The target was a ribonucleoside-diphosphate reductase from Micromonosporaceae, possibly a single domain of it.

Target sequence: MAATEAVRRRVPRERVSQTRQFVIGGAEGTLTTGTQDDGQLGEIFLRIGKQGSTLSGLAEALSIVTSLALQYGTPLDLIAQHLQGTRFEPAGLTDDPEVPEVSSLLDYLGRRLAIDFPYRD

Starting design, an 88-residue minibinder: DEIEEIKERFLRALRSALEAADNLEDIRKALEAILKIAELYQEYIKEKAEENPDDEELKEEYEEAQAIAEVAAEAIEEFLEEIEELQQ

Folding the sequences together gives this model.
């Protein structure tokens, strides 16, 4: 039944995950990605900035809505597309050689996810 | 219950971000991008629900998903309005 597959697909309790540290314009953070058993992205946890800061709050809000969107079937490529090209601080040079310069935290996230989870039919 | 916890975490995160912000234009741009993700989520939940209109058990699950998406989008829109008022 297609509807069962389309309703919330939670990540399993034991799941493959990867945590990547990054620096953007001097700001340090981590991106943790959790995958479904078939290797598709099912959740993200983005951490940056001090607790209570603007960056920390934005990272948490983004993580919540993006993870839910993924689990309810929103295509990752559309999510990543809308994150890329956003422009706000912190921005600039990164320590990630595959994404050496970005226009924002969200631009970094969108580009990083597109590299790690390339388009699927 | 889980939905209420998700709503509270999301609203707390947004409020914390806005209260700490020293550059309203930057937070506005970030919130607009997050709003777009919430809108995509709403679109895909609605589309999936319409594919199975007669399945009452799945309808309840889609209604929960839609409620979360709606809270997220409305919260972001209210914060964007607050930012606009502060910038005037």

All structures and binding effects were computed, and none was measured.

The binder's first helix lay along the target helix running from T54 to Y72. Its second helix crossed a largely hydrophobic target surface including L58, V65, I79, L83 and F88, and its third reached target V7 and Y72. Binder E2 formed salt bridges with target R8 and R10, and binder R9 with target E60. The starting design was the first reference, the design on which candidates were built and against which they were compared.

## Candidate 1

The changes were D55->E/L58->A/E61->L. Loop residue D55 had no lasting contact, while on helix 3, L58 grazed target V7 and E61 rested on it. Predicted affinity held steady, and the reference stayed. L61 added target T4, but this edge seemed to gain little from a hydrophobic side chain.

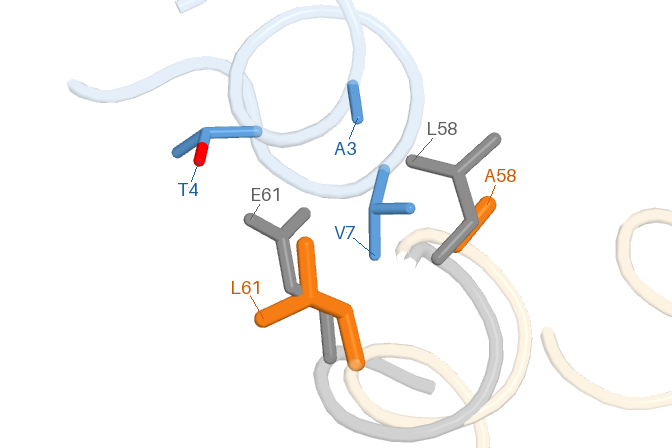
E61->L and L58->A near target T4 and V7, with old side chains gray, new ones orange and target residues blue. Only one of the repeated predictions is pictured each time, with dashes for its possible hydrogen bonds; the description keeps to bonds found in a majority of the models.

## Candidate 2

In F10->L/A33->P/A72->E, F10 had touched target A61 and I64, A33 had skimmed target H82, T86 and L106, and A72 had no steady partner. With these changes, predicted binding went up, and this became the reference. L10 kept target A61, P33 settled against target T86 and L106, and E72 reached target V65. Proline's ring may have filled space that alanine left open, though no change was tested alone.

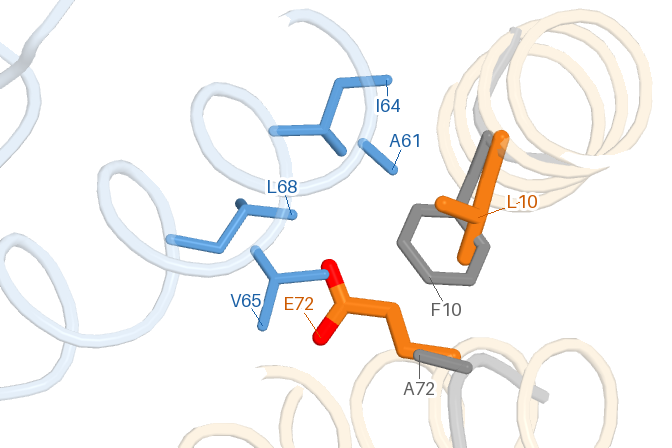
F10->L and A72->E beside target A61, I64, V65 and L68.

## Candidate 3

Next came L14->E/Y41->L/K48->H. L14 had touched target A61, Y41 had covered target L68, A69 and Y72, and K48 was free of the target. The modelled grip loosened, and the changes were dropped. L41 kept the tyrosine's partners, but binder E14 and A13 both lost target A61. A charge beside this nonpolar patch was a plausible cause, as was the smaller side chain at 41.

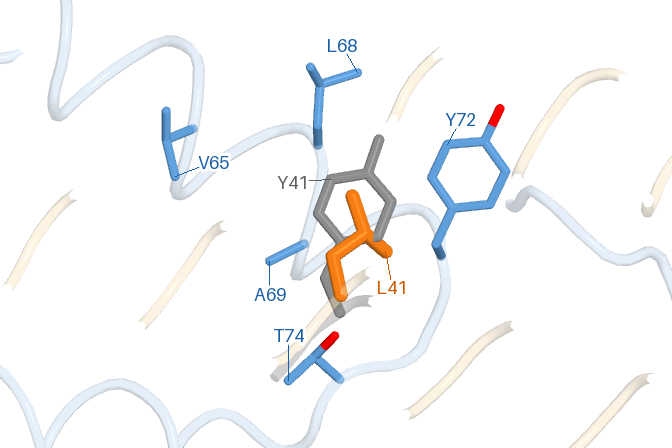
Y41->L among target L68, A69 and Y72.

## Candidate 4

L40->H/K48->L altered helix 2, where L40 lay against target L78 and H82 and K48 made no contact. In simulations, the variant was predicted to bind about as favorably as the reference, which was kept. H40 retained both partners and hydrogen-bonded to target H82, suggesting room for a polar ring without clear benefit.

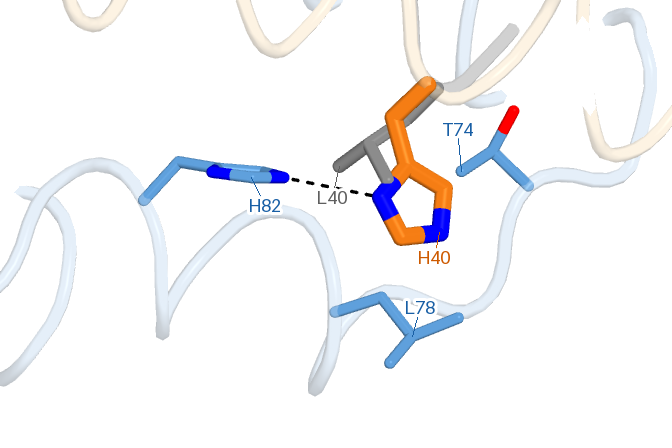
L40->H next to target L78 and H82.

## Candidate 5

The changes were A20->H/I37->E/E72->Y. A20 had met target S53 and T54, I37 had nestled among target V65, I79 and L83, and E72 had touched target V65. The prediction was that these left the binder attached far less tightly, and they were discarded. No reliable pose emerged, so new contacts could not be read. Burying glutamate in the hydrophobic site of I37 was a likely cost.

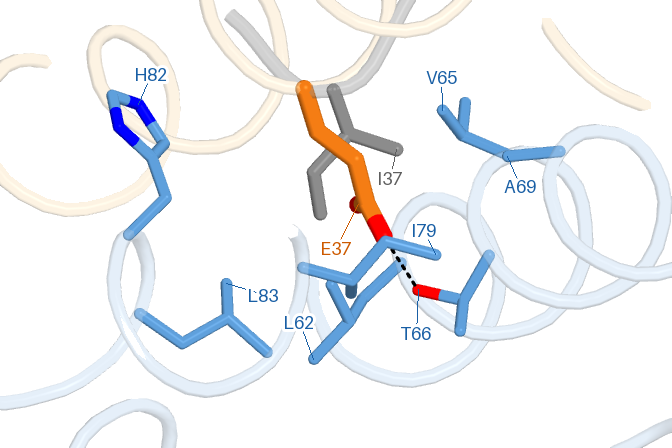
I37->E facing target V65, I79 and L83.

## Candidate 6

In A21->E/K29->Q/I76->S, the backbone of A21 had hydrogen-bonded to target T54, K29 had leaned on target F88, and I76 had brushed target V65. The modelled complex seemed much more loosely bound, so the reference stood. Q29 kept its partner, but E21 lost the hydrogen bond and S76 lost contact. Binder R9, A13 and S16 also shed interactions, suggesting that helix 1 had shifted.

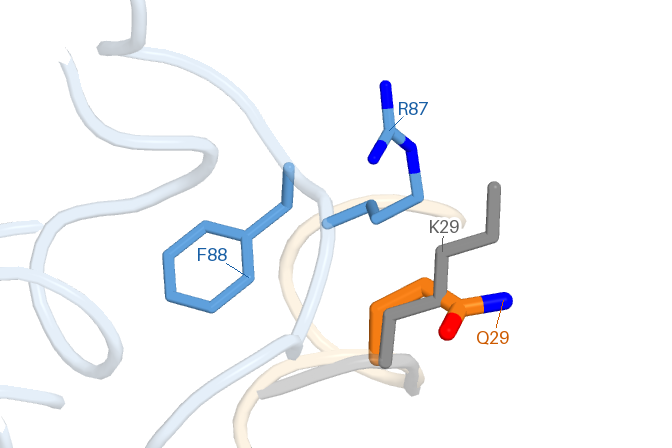
K29->Q beside target R87 and F88.

## Candidate 7

R9->I/N52->W/Y62->V replaced an arginine engaging target E60 and I64, a loop residue without a partner, and a tyrosine on target V7. Computed affinity was about level, and nothing was carried forward. I9 kept only target I64, W52 reached target M1, and V62 scarcely met target V7. The salt bridge looked dispensable, unless the tryptophan compensated.

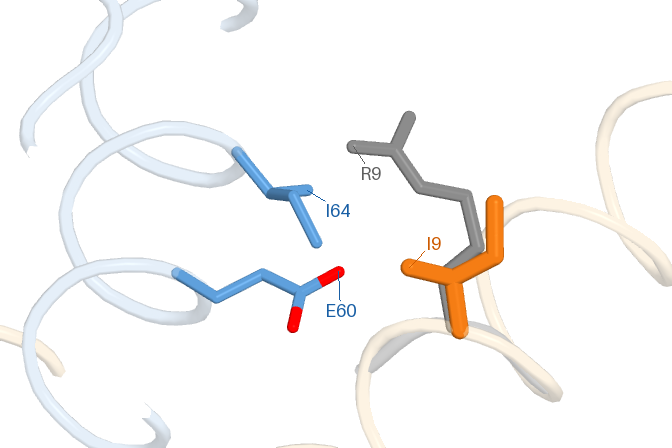
R9->I near target E60 and I64.

## Candidate 8

E2->W/R9->V changed the helix 1 residues that paired with target R8 and R10, and with target E60. Making both changes lowered predicted binding, and neither was kept. W2 lay against target R8 and V9 against target I64, while binder Y41 lost target Y72. Removing the salt bridges at both positions may have cost more than removing that of R9 alone.

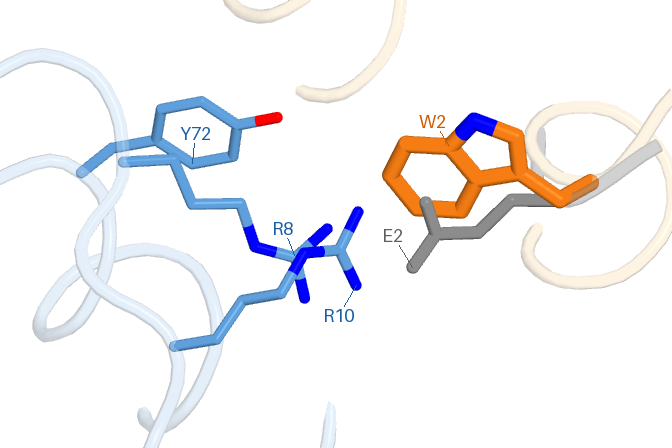
E2->W by target R8 and R10.

## Candidate 9

In L10->N/I34->H/K36->E, L10 had contacted target A61, I34 target L62 and V65, and K36 target H82. The predicted grip slackened greatly, and the reference remained. E36 kept its partner, but N10 only grazed the target. H34 hydrogen-bonded to the backbone of target L62 and lost target V65. Polar groups probably suited this hydrophobic stretch poorly, despite the new bond.

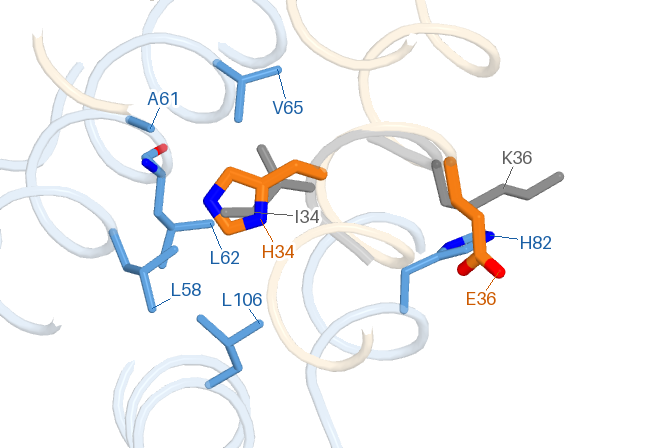
I34->H and K36->E near target L62, V65 and H82.

## Candidate 10

K29->P/N52->W changed the helix 2 lysine on target F88 and the unengaged loop asparagine. The variant was predicted to bind less favorably than the reference and was set aside. P29 still touched target F88, but binder D26 no longer did, and W52 found no partner. Since W52 had been tolerated in candidate 7, helix distortion by this proline was the likelier cause.

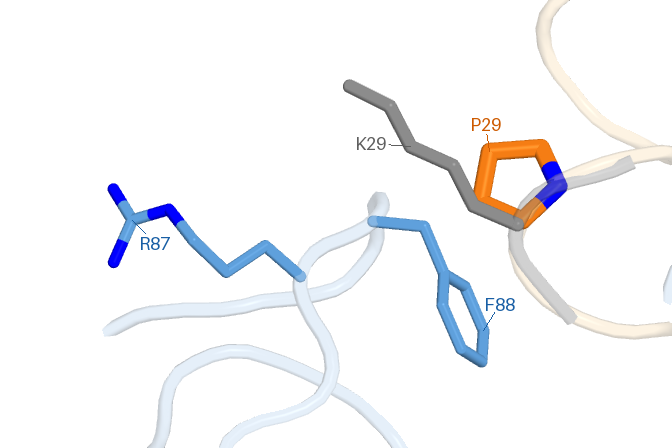
K29->P alongside target R87 and F88.

## Candidate 11

In Y41->F/L58->K, Y41 had sat against target L68, A69 and Y72, and binder L58 had skimmed target E5 and V7. By prediction, the pair left the binder holding more tightly, and this became the reference. F41 kept the same partners, while K58 lay against target V7 and hydrogen-bonded to the backbone of target E5. Either that bond or shedding a hydroxyl in a nonpolar site could have helped.

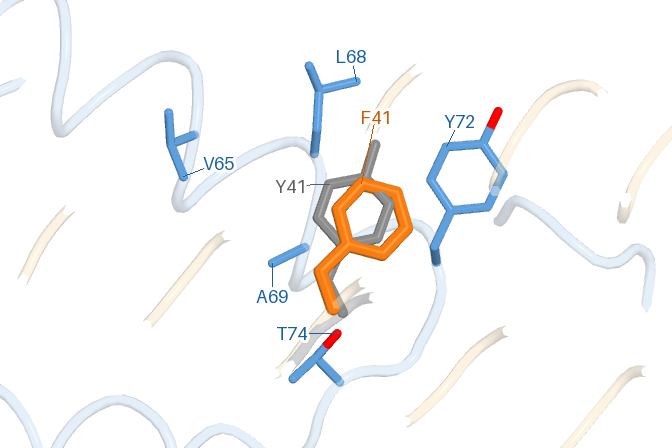
Y41->F against target L68, A69 and Y72.

## Candidate 12

The changes were E2->Q/Y44->L/Y62->L. E2 had held its salt bridges, Y44 had covered target G73 to P75 with a hydrogen bond to the G73 backbone, and Y62 had touched target V7. The computed complex seemed just as tightly bound, leaving the reference in place. Q2 hydrogen-bonded to target R10, L44 kept target G73 and T74, and L62 kept its partner. These peripheral sites appeared forgiving.

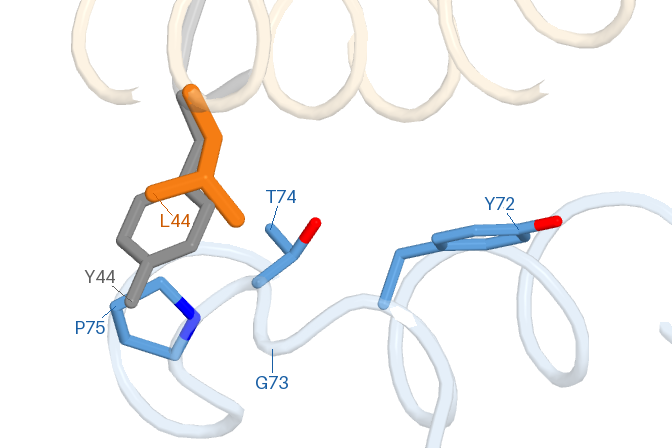
Y44->L by target G73, T74 and P75.

## Candidate 13

In P33->H/F41->S/E61->I, P33 had touched target T86 and L106, F41 target L68, A69 and Y72, and E61 target V7. Predicted affinity declined, and the changes were dropped. H33 and S41 gained hydrogen bonds to target H82 and T74 respectively, and I61 kept its partner. S41 lost target L68 and Y72, however, and the new bonds apparently could not repay the missing hydrophobic contact.

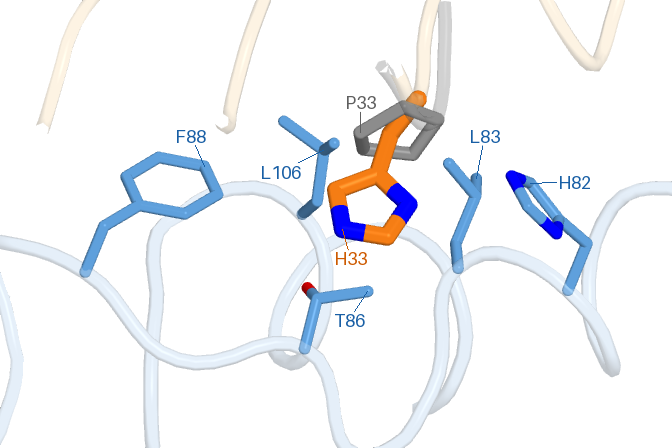
P33->H among target H82, T86 and L106.

## Candidate 14

I6->V/L14->S/E72->R replaced residues touching target L68, A61 and V65, respectively. With all three made, predicted binding fell steeply, so the reference stood. V6 moved to target I64, R72 moved to target L68, and S14 lost contact. As in candidate 3, a polar residue at 14 coincided with binder A13 leaving target A61, hinting that the leucine helped seat helix 1.

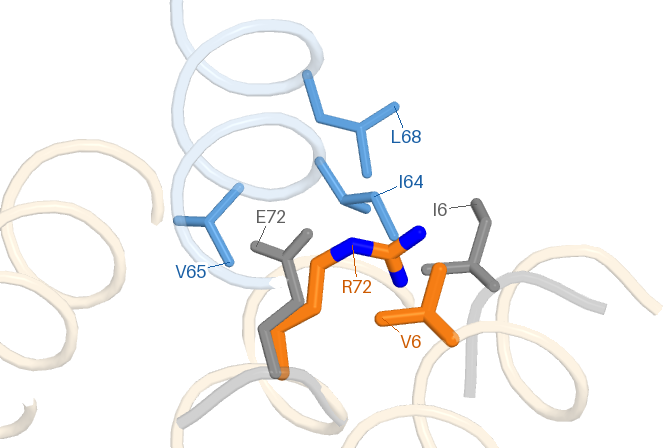
E72->R and I6->V near target I64, V65 and L68.

## Candidate 15

E2->D/Y44->L/I45->Y changed the salt-bridging glutamate, the tyrosine over target G73 to P75, and an isoleucine on target Y72. The modelled grip neither tightened nor loosened, and the reference was retained. D2 lost contact and L44 kept only target G73, while Y45 hydrogen-bonded to the backbones of target V7 and Y72. Gains and losses may have cancelled.

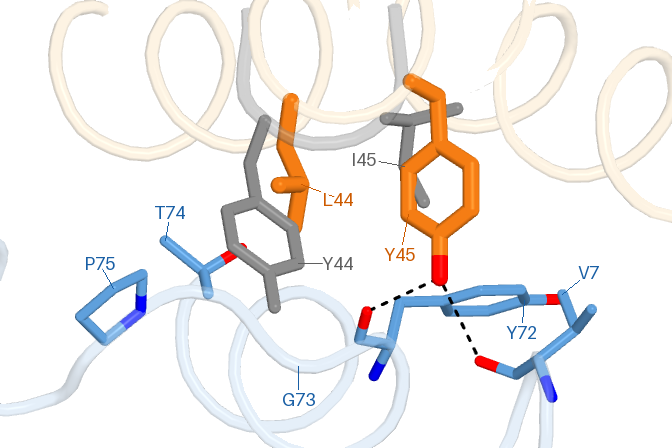
Y44->L and I45->Y around target V7, Y72 and G73.

## Candidate 16

In I27->F/A30->G, on helix 2, I27 had touched target T54, and A30 target L58 and F88. In simulations, predicted binding matched that of the reference, which stayed. G30 largely withdrew, while F27 extended to target L58, perhaps making up for the missing methyl group.

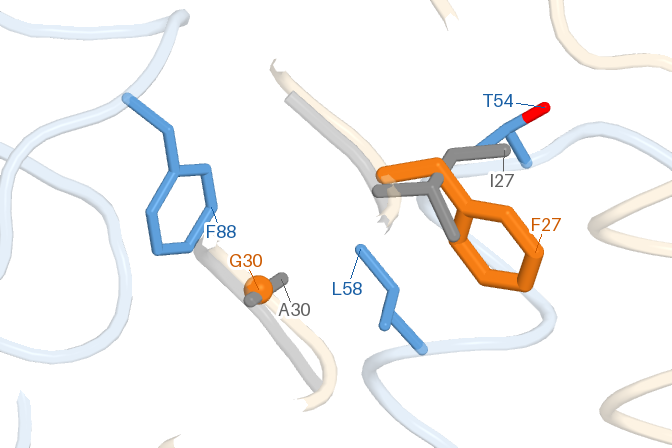
A30->G and I27->F near target T54, L58 and F88.

## Candidate 17

E2->Q/A30->G/F41->V revisited the salt bridges, the contact with target L58 and F88, and the ring on target L68, A69 and Y72. The binder was predicted to hold less tightly, and the changes were not kept. Q2 and G30 behaved as before, and V41 lost target L68. Since the first two had each appeared in neutral candidates, the undersized valine was the main suspect.

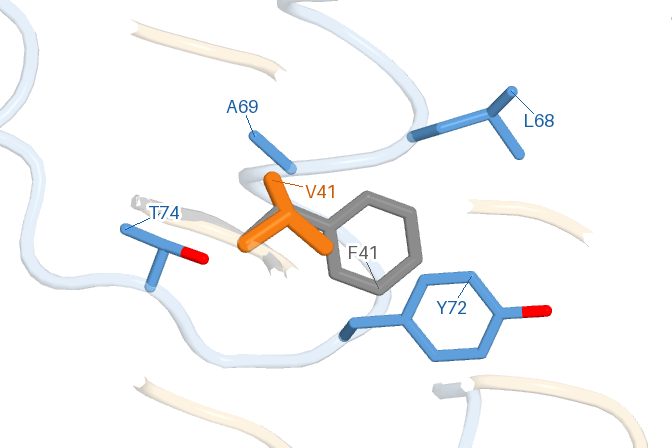
F41->V facing target L68, A69 and Y72.

## Candidate 18

In A20->G/E61->D, A20 had touched target S53 and bonded through its backbone to target T54, while E61 had rested on target V7. The modelled complex seemed equally well bound, and the reference stayed. G20 kept the hydrogen bond and D61 its partner, so the alanine's methyl probably mattered little.

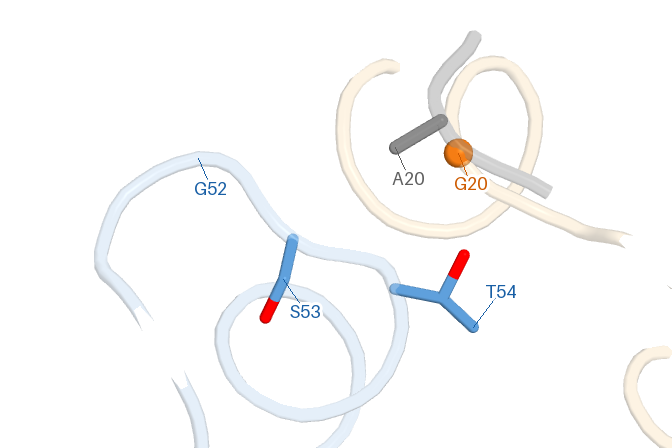
A20->G beside target S53 and T54.

## Candidate 19

In A13->P/A20->F/L40->Q, A13 had fitted against target G57, E60 and A61, A20 against target S53 and T54, and L40 against target L78 and H82. Computed affinity dropped, and the changes were discarded. F20 kept its backbone bond and Q40 hydrogen-bonded to target H82, but P13 lost target A61 and binder R9 lost its salt bridge. Proline may have bent helix 1, though the bulk of F20 could also have contributed.

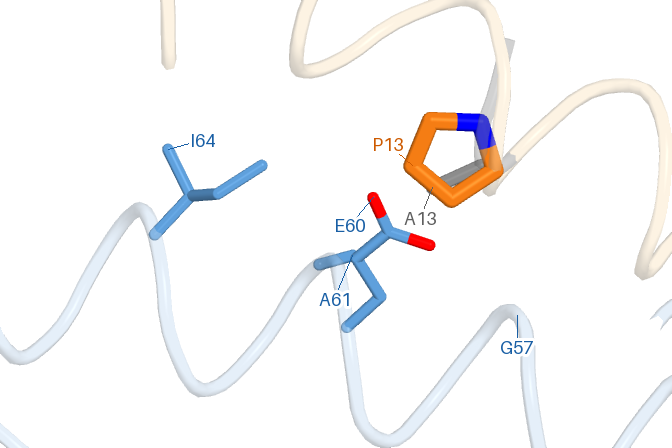
A13->P against target G57, E60 and A61.

## The final design

The best design was candidate 11, carrying F10->L/A33->P/Y41->F/L58->K/A72->E. It was predicted to bind far better than the start, with a confidently modelled interface.

Final sequence: DEIEEIKERLLRALRSALEAADNLEDIRKALEPILKIAELFQEYIKEKAEENPDDEEKKEEYEEAQAIAEVEAEAIEEFLEEIEELQQ

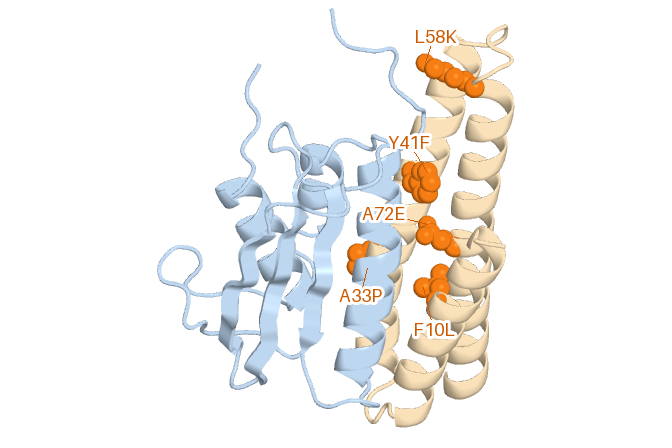
The whole final complex, with the target pale blue, the binder pale orange and side chains that differ from the start as orange spheres.

## What the target wanted

The predictions favored hydrophobic cover from target L58 to Y72 and over target I79 and L83, supplied by binder L10, L14, I34, I37 and an aromatic ring at 41. They also favored keeping small residues at binder 13, 20 and 21, the last two with backbone hydrogen bonds to target T54. P33 near target T86 and L106, K58 near target E5, and E72 near target V65 belonged to the improved designs, although grouped changes left individual credit uncertain.

Binder positions 2, 9, 40, 44, 61 and 62 tolerated some substitution. The predictions argued against polar or charged side chains at 10, 14, 34 and 37, smaller ones at 41, proline at 13 or 29, and removing the salt bridges at 2 and 9 together. Extra hydrogen bonds did not appear to make up for lost hydrophobic contact in the center of the interface.